Engineer: The target is a MafI family immunity protein from Streptomyces: MTREETPRSWLRTRSADVINDSPIPAESKAELLEDVEAGEYAIAVEFLCSQLYEHDHKVTRRYFDALASLYEDLSVGGHHLALVEQNCLLPDHTSAD

The starting minibinder is: SIEAARQRFVEIAQSYKERRGADLSGEERERFKKLIDALAELYFKGEINEETTEAAIEELGVEDEELVGAAQRLQKKFKKNNERLEAALAAQ

Structure prediction before any mutation:
Amino acid sequence: MTREETPRSWLRTRSADVINDSPIPAESKAELLEDVEAGEYAIAVEFLCSQLYEHDHKVTRRYFDALASLYEDLSVGGHHLALVEQNCLLPDHTSAD
Amino acid sequence: SIEAARQRFVEIAQSYKERRGADLSGEERERFKKLIDALAELYFKGEINEETTEAAIEELGVEDEELVGAAQRLQKKFKKNNERLEAALAAQ
Repeated sequence: MTREETPRSWLRTRSADVINDSPIPAESKAELLEDVEAGEYAIAVEFLCSQLYEHDHKVTRRYFDALASLYEDLSVGGHHLALVEQNCLLPDHTSAD
Repeated sequence: SIEAARQRFVEIAQSYKERRGADLSGEERERFKKLIDALAELYFKGEINEETTEAAIEELGVEDEELVGAAQRLQKKFKKNNERLEAALAAQ
């Protein structure tokens, strides 16, 4: 399967997943999921990044990579994503516990 | 700062205006773009809510259900952001 044949339902699932897996409040998730249900994935993930940055949420590298991959596939400008990368990543940490 | 946070919030709406507008015909595109601009204006004035948004929709003649839905979803996010900013300001 080529990247050109990625169905919109897969983008819907990925968009819902990054929202649901995020640390933002449940009420905020519900509002962004309304956008996803309307097929508005790009604006939903832009607002997600805005909430992550503006409210000092932290995410793992693994989460960020999934978000960035989705951003790329949606062809969204990277301004808000860059703010998340610069300010919201947990340190790369090897557990000693 | 609060002012920078408001501007970044509006930038999402401005980007959306251009992206979604690119799929619209000339007259519908112009009405939709004016609607998003009107919502941003209401947001900066602290006047954005369901009623003022509906009035803007009617005044500008935007009838497509998907565009109306998009505008109302956007107004909810703007209204909540204004409430947060007002609460932060009152705490100073």

Analyst: All structures and effects here come from a prediction model, so real binding may differ.

Engineer: The first round pairs p.Ala5Leu in the binder's helix 1 with p.Arg73Asn in helix 4. What happens?

Analyst: The predicted effect is strongly negative. Ala5 only grazes target Glu54, whereas Arg73 lies against target Glu34 and forms a salt bridge with Asp35. Losing that positive charge is a plausible cause, but the variant has no reliable pose and the edits can't be separated. The starting design remains the baseline.

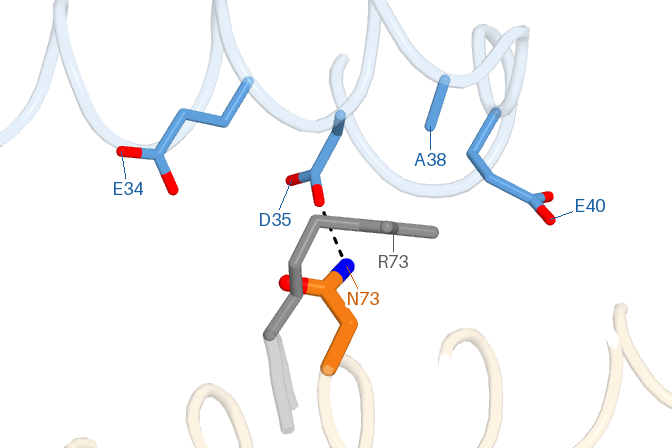
The site of p.Arg73Asn near target Glu34 and Asp35, with the old side chain gray, the new one orange and target residues blue. Throughout, dashed lines are the polar contacts of just the one model drawn; the text goes by what most predictions agree on, which may be fewer bonds.

Engineer: What about p.Ile12Leu, in helix 1?

Analyst: The predicted effect is neutral, so the baseline stands. Ile12 nestles among target Ile43, Glu46, Phe47 and His80. Leucine keeps all but Ile43, and binder Ser15 gains a hydrogen bond to Glu46. A similarly sized hydrophobic group seems to serve equally well.

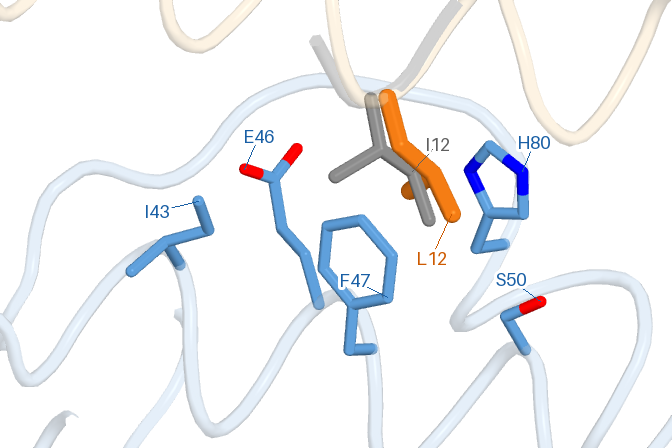
The edit p.Ile12Leu among target Ile43, Glu46, Phe47 and His80.

Engineer: And p.Tyr16Ile in helix 1 with p.Lys80Tyr in helix 4?

Analyst: That pair is predicted to weaken binding greatly and is dropped. Tyr16 touches target Ile43 and hydrogen-bonds to Glu40; isoleucine leaves Glu40 for Ile43 and Phe47. Binder position 80 trades a salt bridge with target Glu31 for contact with Ser28, and binder Arg19 loses its bridge to Glu46. New hydrogen bonds elsewhere apparently don't compensate.

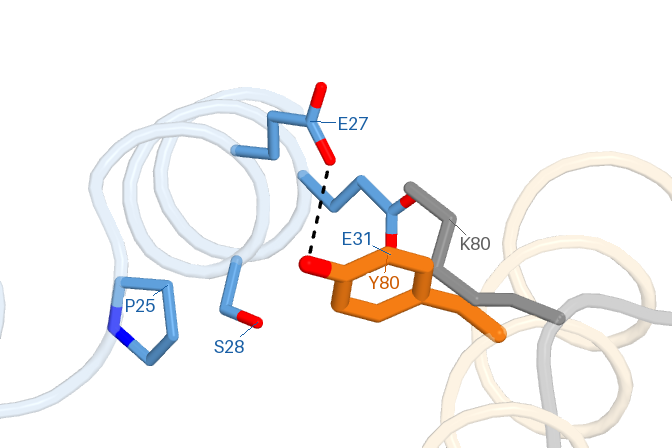
The edit p.Lys80Tyr near target Ser28 and Glu31.

Engineer: How does p.Arg20Met, also in helix 1, fare?

Analyst: Its predicted effect is negative, and we leave it behind. Methionine still touches target Glu40 but can't form arginine's salt bridge. The bridges from binder Arg19 to target Glu46 and binder Lys76 to target Glu34 also go. Despite some new hydrogen bonds, the lost charge pairing probably dominates.

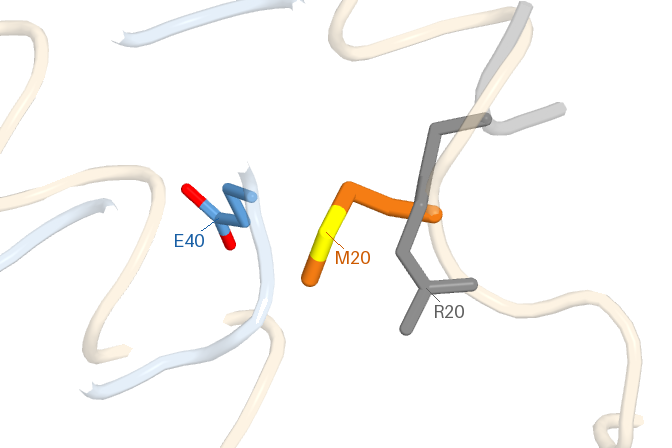
The edit p.Arg20Met beside target Glu40.

Engineer: What does p.Tyr16Phe do?

Analyst: It is predicted to strengthen binding and becomes the baseline. Removing the hydroxyl ends the hydrogen bond to target Glu40, but the ring still rests on Glu40 and Ile43. A backbone hydrogen bond also appears between binder Arg8 and target His80. I infer that the ring matters more than the hydroxyl, which may cost more to strip of water than it repays.

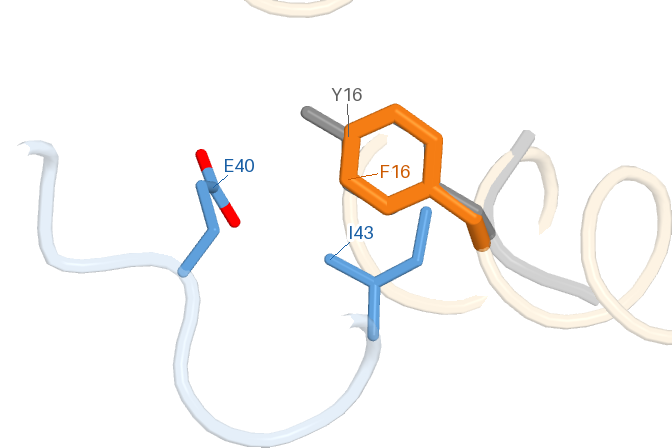
The edit p.Tyr16Phe against target Glu40 and Ile43.

Engineer: One helical turn along, what about p.Arg19Glu?

Analyst: Binding is predicted to weaken, so Arg19 stays. It lies on target Ala42 and pairs with Glu46. Glutamate merely brushes Ala42, loses the salt bridge and likely repels the acidic surface.

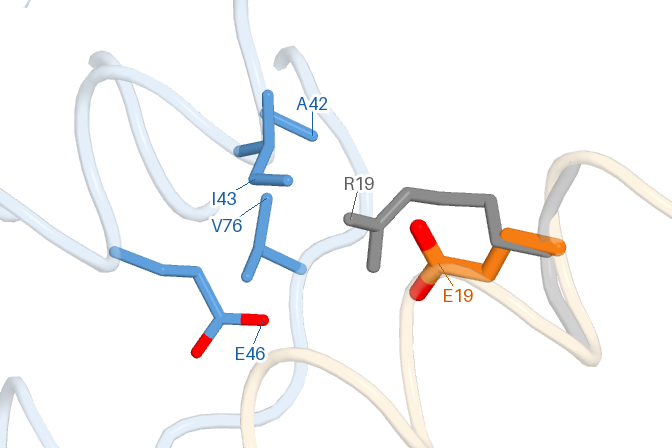
The edit p.Arg19Glu near target Ala42 and Glu46.

Engineer: The next round combines p.Phe9Tyr in helix 1 and p.Glu66Gln in helix 4. The result?

Analyst: The predicted effect is positive, and both enter the baseline. Either ring at position 9 sits against target Phe47, and position 66 makes no lasting contact. Binder Arg8 actually loses the backbone bond to His80, and Lys77 its contact with target Leu32, so contacts don't explain the gain. Removing a negative charge might suit this acidic target, but neither edit is tested alone.

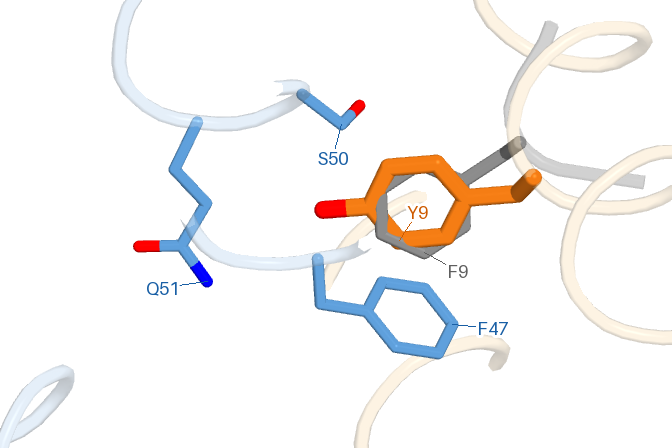
The edit p.Phe9Tyr beside target Phe47, Ser50 and Gln51.

Engineer: What if p.Arg8Lys and p.Ile12Gln come with p.Lys76Arg and p.Lys77Phe in helix 4?

Analyst: The predicted effect is severely negative, and all four are discarded. In the baseline, Arg8 bridges to target Glu54 and touches Tyr53 and His80, Lys77 bridges to Asp35 and touches Phe47, and binder Lys76 hardly reaches Glu34. The variant has no trustworthy pose. Making position 12 polar and removing the charge at 77 are both suspects.

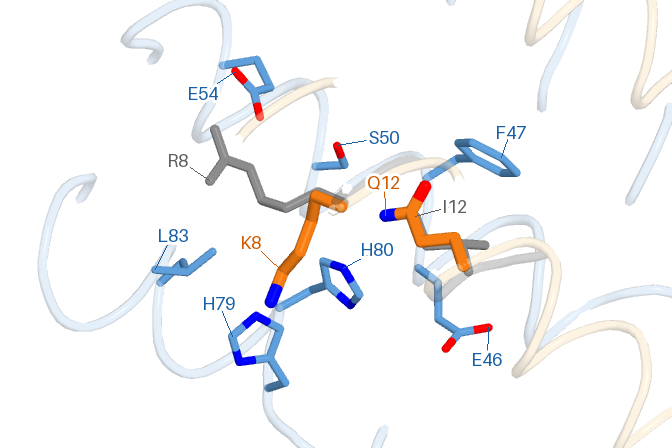
The edits p.Ile12Gln and p.Arg8Lys, overlaid on the earlier design's pose near target Glu46, Phe47, Glu54 and His80.

Engineer: And p.Ser15Ala, in helix 1?

Analyst: Predicted binding is essentially unchanged, so the baseline keeps serine. Both residues only skim target Glu46, suggesting that the hydroxyl contributes little.

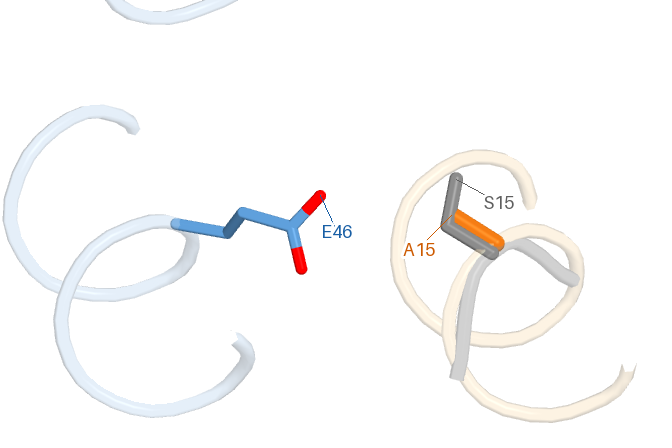
The edit p.Ser15Ala beside target Glu46.

Engineer: Now come p.Ala40Ile in helix 2, p.Glu58Arg in helix 3, and p.Asn81Gln and p.Ala88Val in helix 4. How do they do?

Analyst: Together they are predicted to strengthen binding, and all carry forward. None of the old residues holds a steady target contact. Among the new ones only Gln81 does, its longer side chain hydrogen-bonding to target Glu54. That may help, as may the more positive charge from Arg58, but the credit belongs to the set.

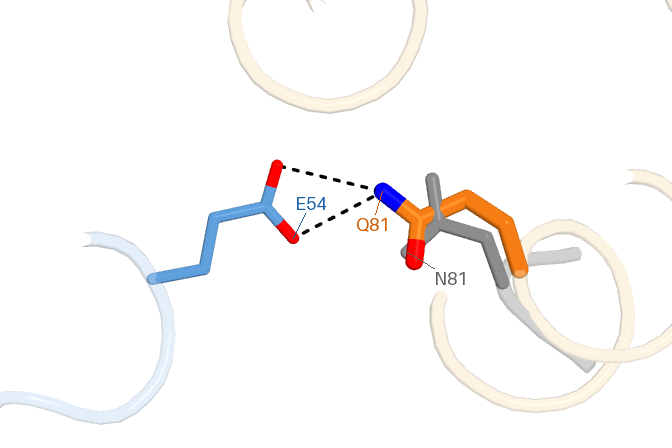
The edit p.Asn81Gln beside target Glu54.

Engineer: Back at position 16, what about p.Phe16Leu?

Analyst: The predicted effect is negative, and Phe16 stays. Leucine holds on to target Ile43 but loses Glu40. Being hydrophobic seems insufficient here without the ring's reach.

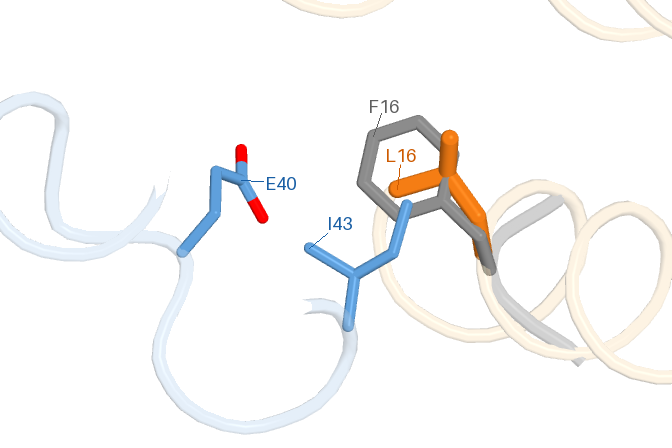
The edit p.Phe16Leu near target Glu40 and Ile43.

Engineer: What happens with p.Arg73Trp?

Analyst: This edit is predicted to weaken binding sharply and is rejected. Arginine's contacts with target Glu34 and Asp35 give way to a complex that can't be placed reliably. A bulky, neutral ring presumably suits that acidic pair poorly, and this time the edit acts alone.

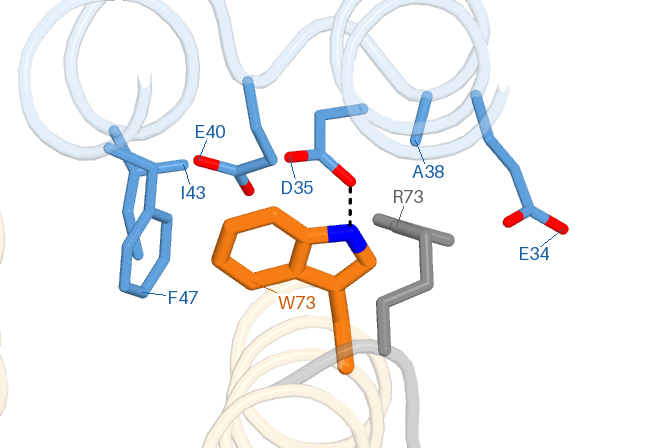
The site of p.Arg73Trp near target Glu34, Asp35 and Ala38.

Engineer: How about p.Ala4Glu, p.Ser15Ala and p.Phe16Leu in helix 1, plus p.Arg84Trp in helix 4?

Analyst: Their combined predicted effect is negative, leaving the baseline intact. Position 4 stays clear of the target, Ala15 skims Glu46, and Leu16 again misses Glu40. Trp84 touches target Glu54 and His55 but lacks arginine's salt bridge to Glu54, while binder Lys76 gains one to Glu34. Since p.Phe16Leu is unfavorable by itself, tryptophan's share is unclear.

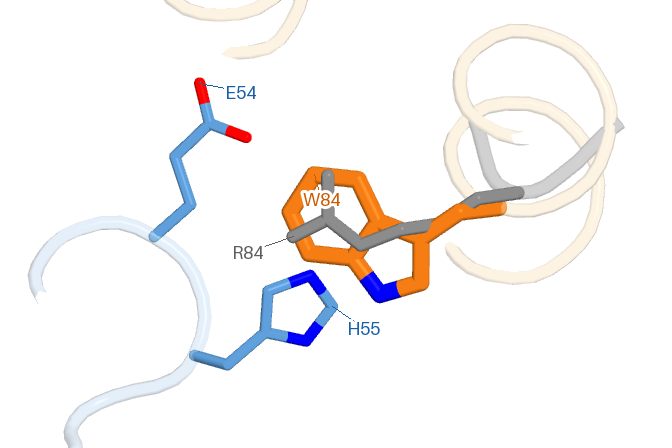
The edit p.Arg84Trp against target Glu54 and His55.

Engineer: And p.Arg8Tyr with p.Arg84Gln?

Analyst: Weaker binding is predicted, so both arginines stay. Each forms a salt bridge with target Glu54. Tyr8 keeps contact with target Tyr53 and His80 and adds Leu83, while Gln84 lets go of the target. The extra packing, and a bridge from binder Lys76 to Glu34, apparently can't replace the charges around Glu54.

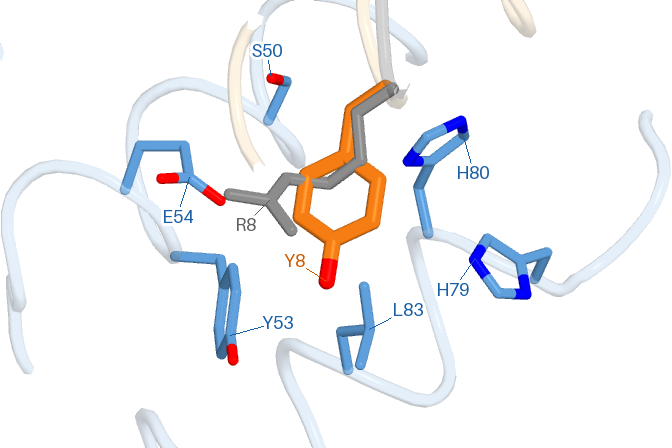
The edit p.Arg8Tyr among target Tyr53, Glu54, His80 and Leu83.

Engineer: What does a round of p.Phe16Val, p.Arg19Glu, p.Arg73Leu and p.Lys80His give?

Analyst: A large negative effect is predicted, and none is kept. Val16 retains only target Ile43. Leu73 touches Asp35, Glu40 and Ile43, but the salt bridges from binder positions 19, 73 and 80 to target Glu46, Asp35 and Glu31 all vanish. Binder Arg84 also loses Glu54 and His55. The losses probably accumulate across both helices.

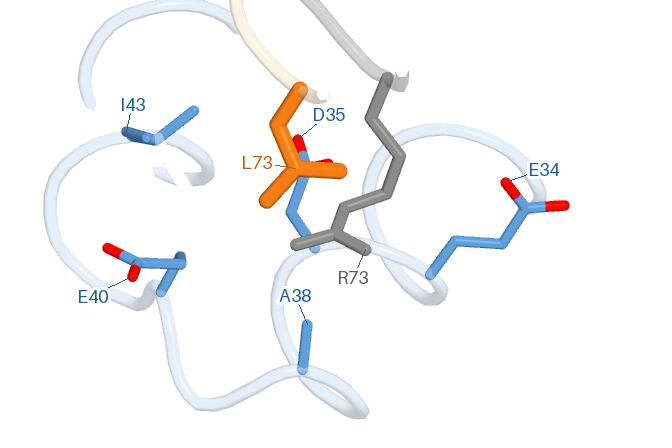
The edit p.Arg73Leu near target Asp35, Glu40 and Ile43.

Engineer: Suppose p.Ile12Leu is paired with p.Lys80Tyr?

Analyst: The pair is predicted to weaken binding substantially, so the baseline holds. Leu12 again gives up only target Ile43. Tyr80 abandons the Glu31 salt bridge and just grazes target Ser28 and His55, while binder Arg84 loses its bridge and Phe16 slips off Glu40. Leu12 alone is neutral on an earlier baseline, which points to p.Lys80Tyr as the likelier cause.

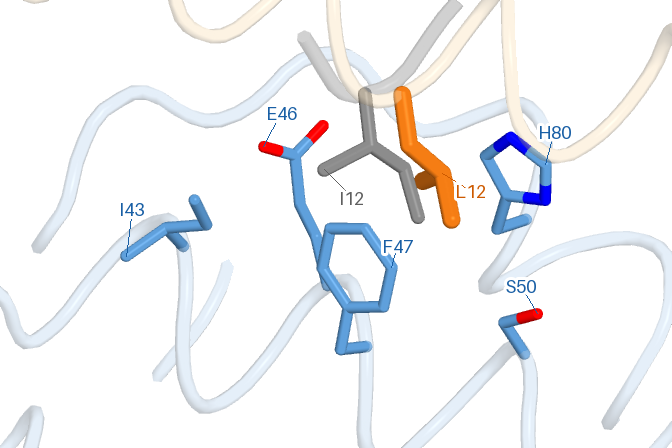
The edit p.Ile12Leu with target Ile43, Glu46, Phe47 and His80.

Engineer: And p.Ile12Ser?

Analyst: The predicted effect is negative, and Ile12 stays. Serine touches target Glu46 and Phe47 but loses Ile43 and His80. Binder Arg8 regains its backbone bond and Tyr9 reaches target Ser50, yet a small polar group probably leaves this site underfilled.

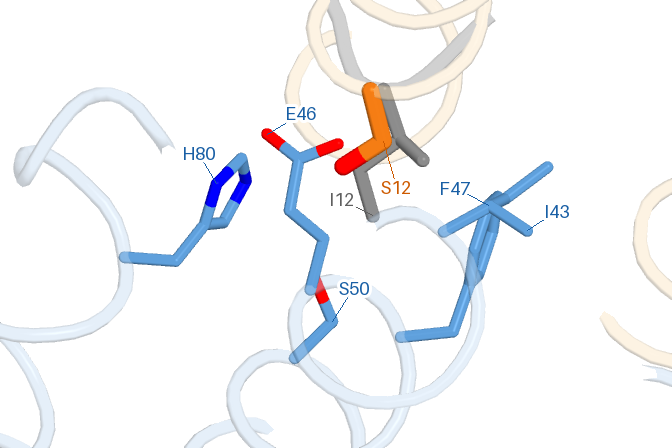
The edit p.Ile12Ser near target Ile43, Glu46, Phe47 and His80.

Engineer: Which design is best overall?

Analyst: The one carrying p.Phe9Tyr, p.Tyr16Phe, p.Ala40Ile, p.Glu58Arg, p.Glu66Gln, p.Asn81Gln and p.Ala88Val. It is predicted to bind far better than the start, with a confidently modelled interface: SIEAARQRYVEIAQSFKERRGADLSGEERERFKKLIDALIELYFKGEINEETTEAAIRELGVEDEQLVGAAQRLQKKFKKQNERLEAVLAAQ

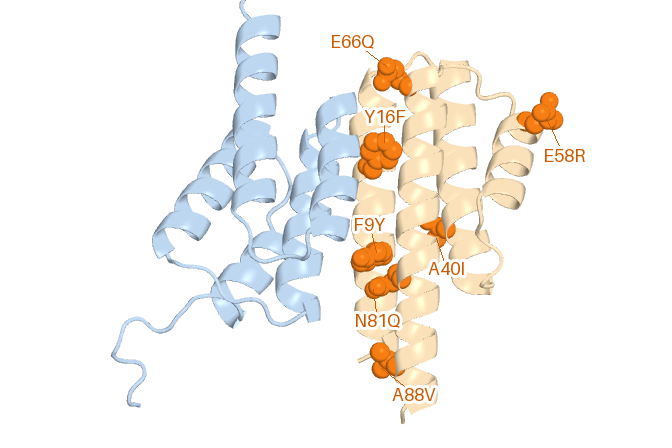
The final complex, with the target pale blue, the binder pale orange and side chains that differ from the start as orange spheres.

Engineer: So what does this target want from a binder?

Analyst: The predictions favor a hydrophobic center ringed by positive charge, presented by helices 1 and 4. Binder Tyr9, Ile12, Phe16 and Leu74 cover the patch around target Ile43 and Phe47. Position 12 suits isoleucine or leucine, and position 16 an aromatic ring, preferably phenylalanine.

Around them, binder Arg19 pairs with target Glu46, Arg20 with Glu40, Arg73 and Lys77 with Asp35, and Lys80 with Glu31. Arg8 and Arg84 pair with target Glu54, which also accepts a hydrogen bond from Gln81. Single edits support the arginines at 19, 20 and 73; evidence for the other charges comes from combinations.

The predictions argue against neutralizing or reversing those charges, even in exchange for more packing, against a small polar residue at 12, and against replacing the ring at 16 with an aliphatic side chain.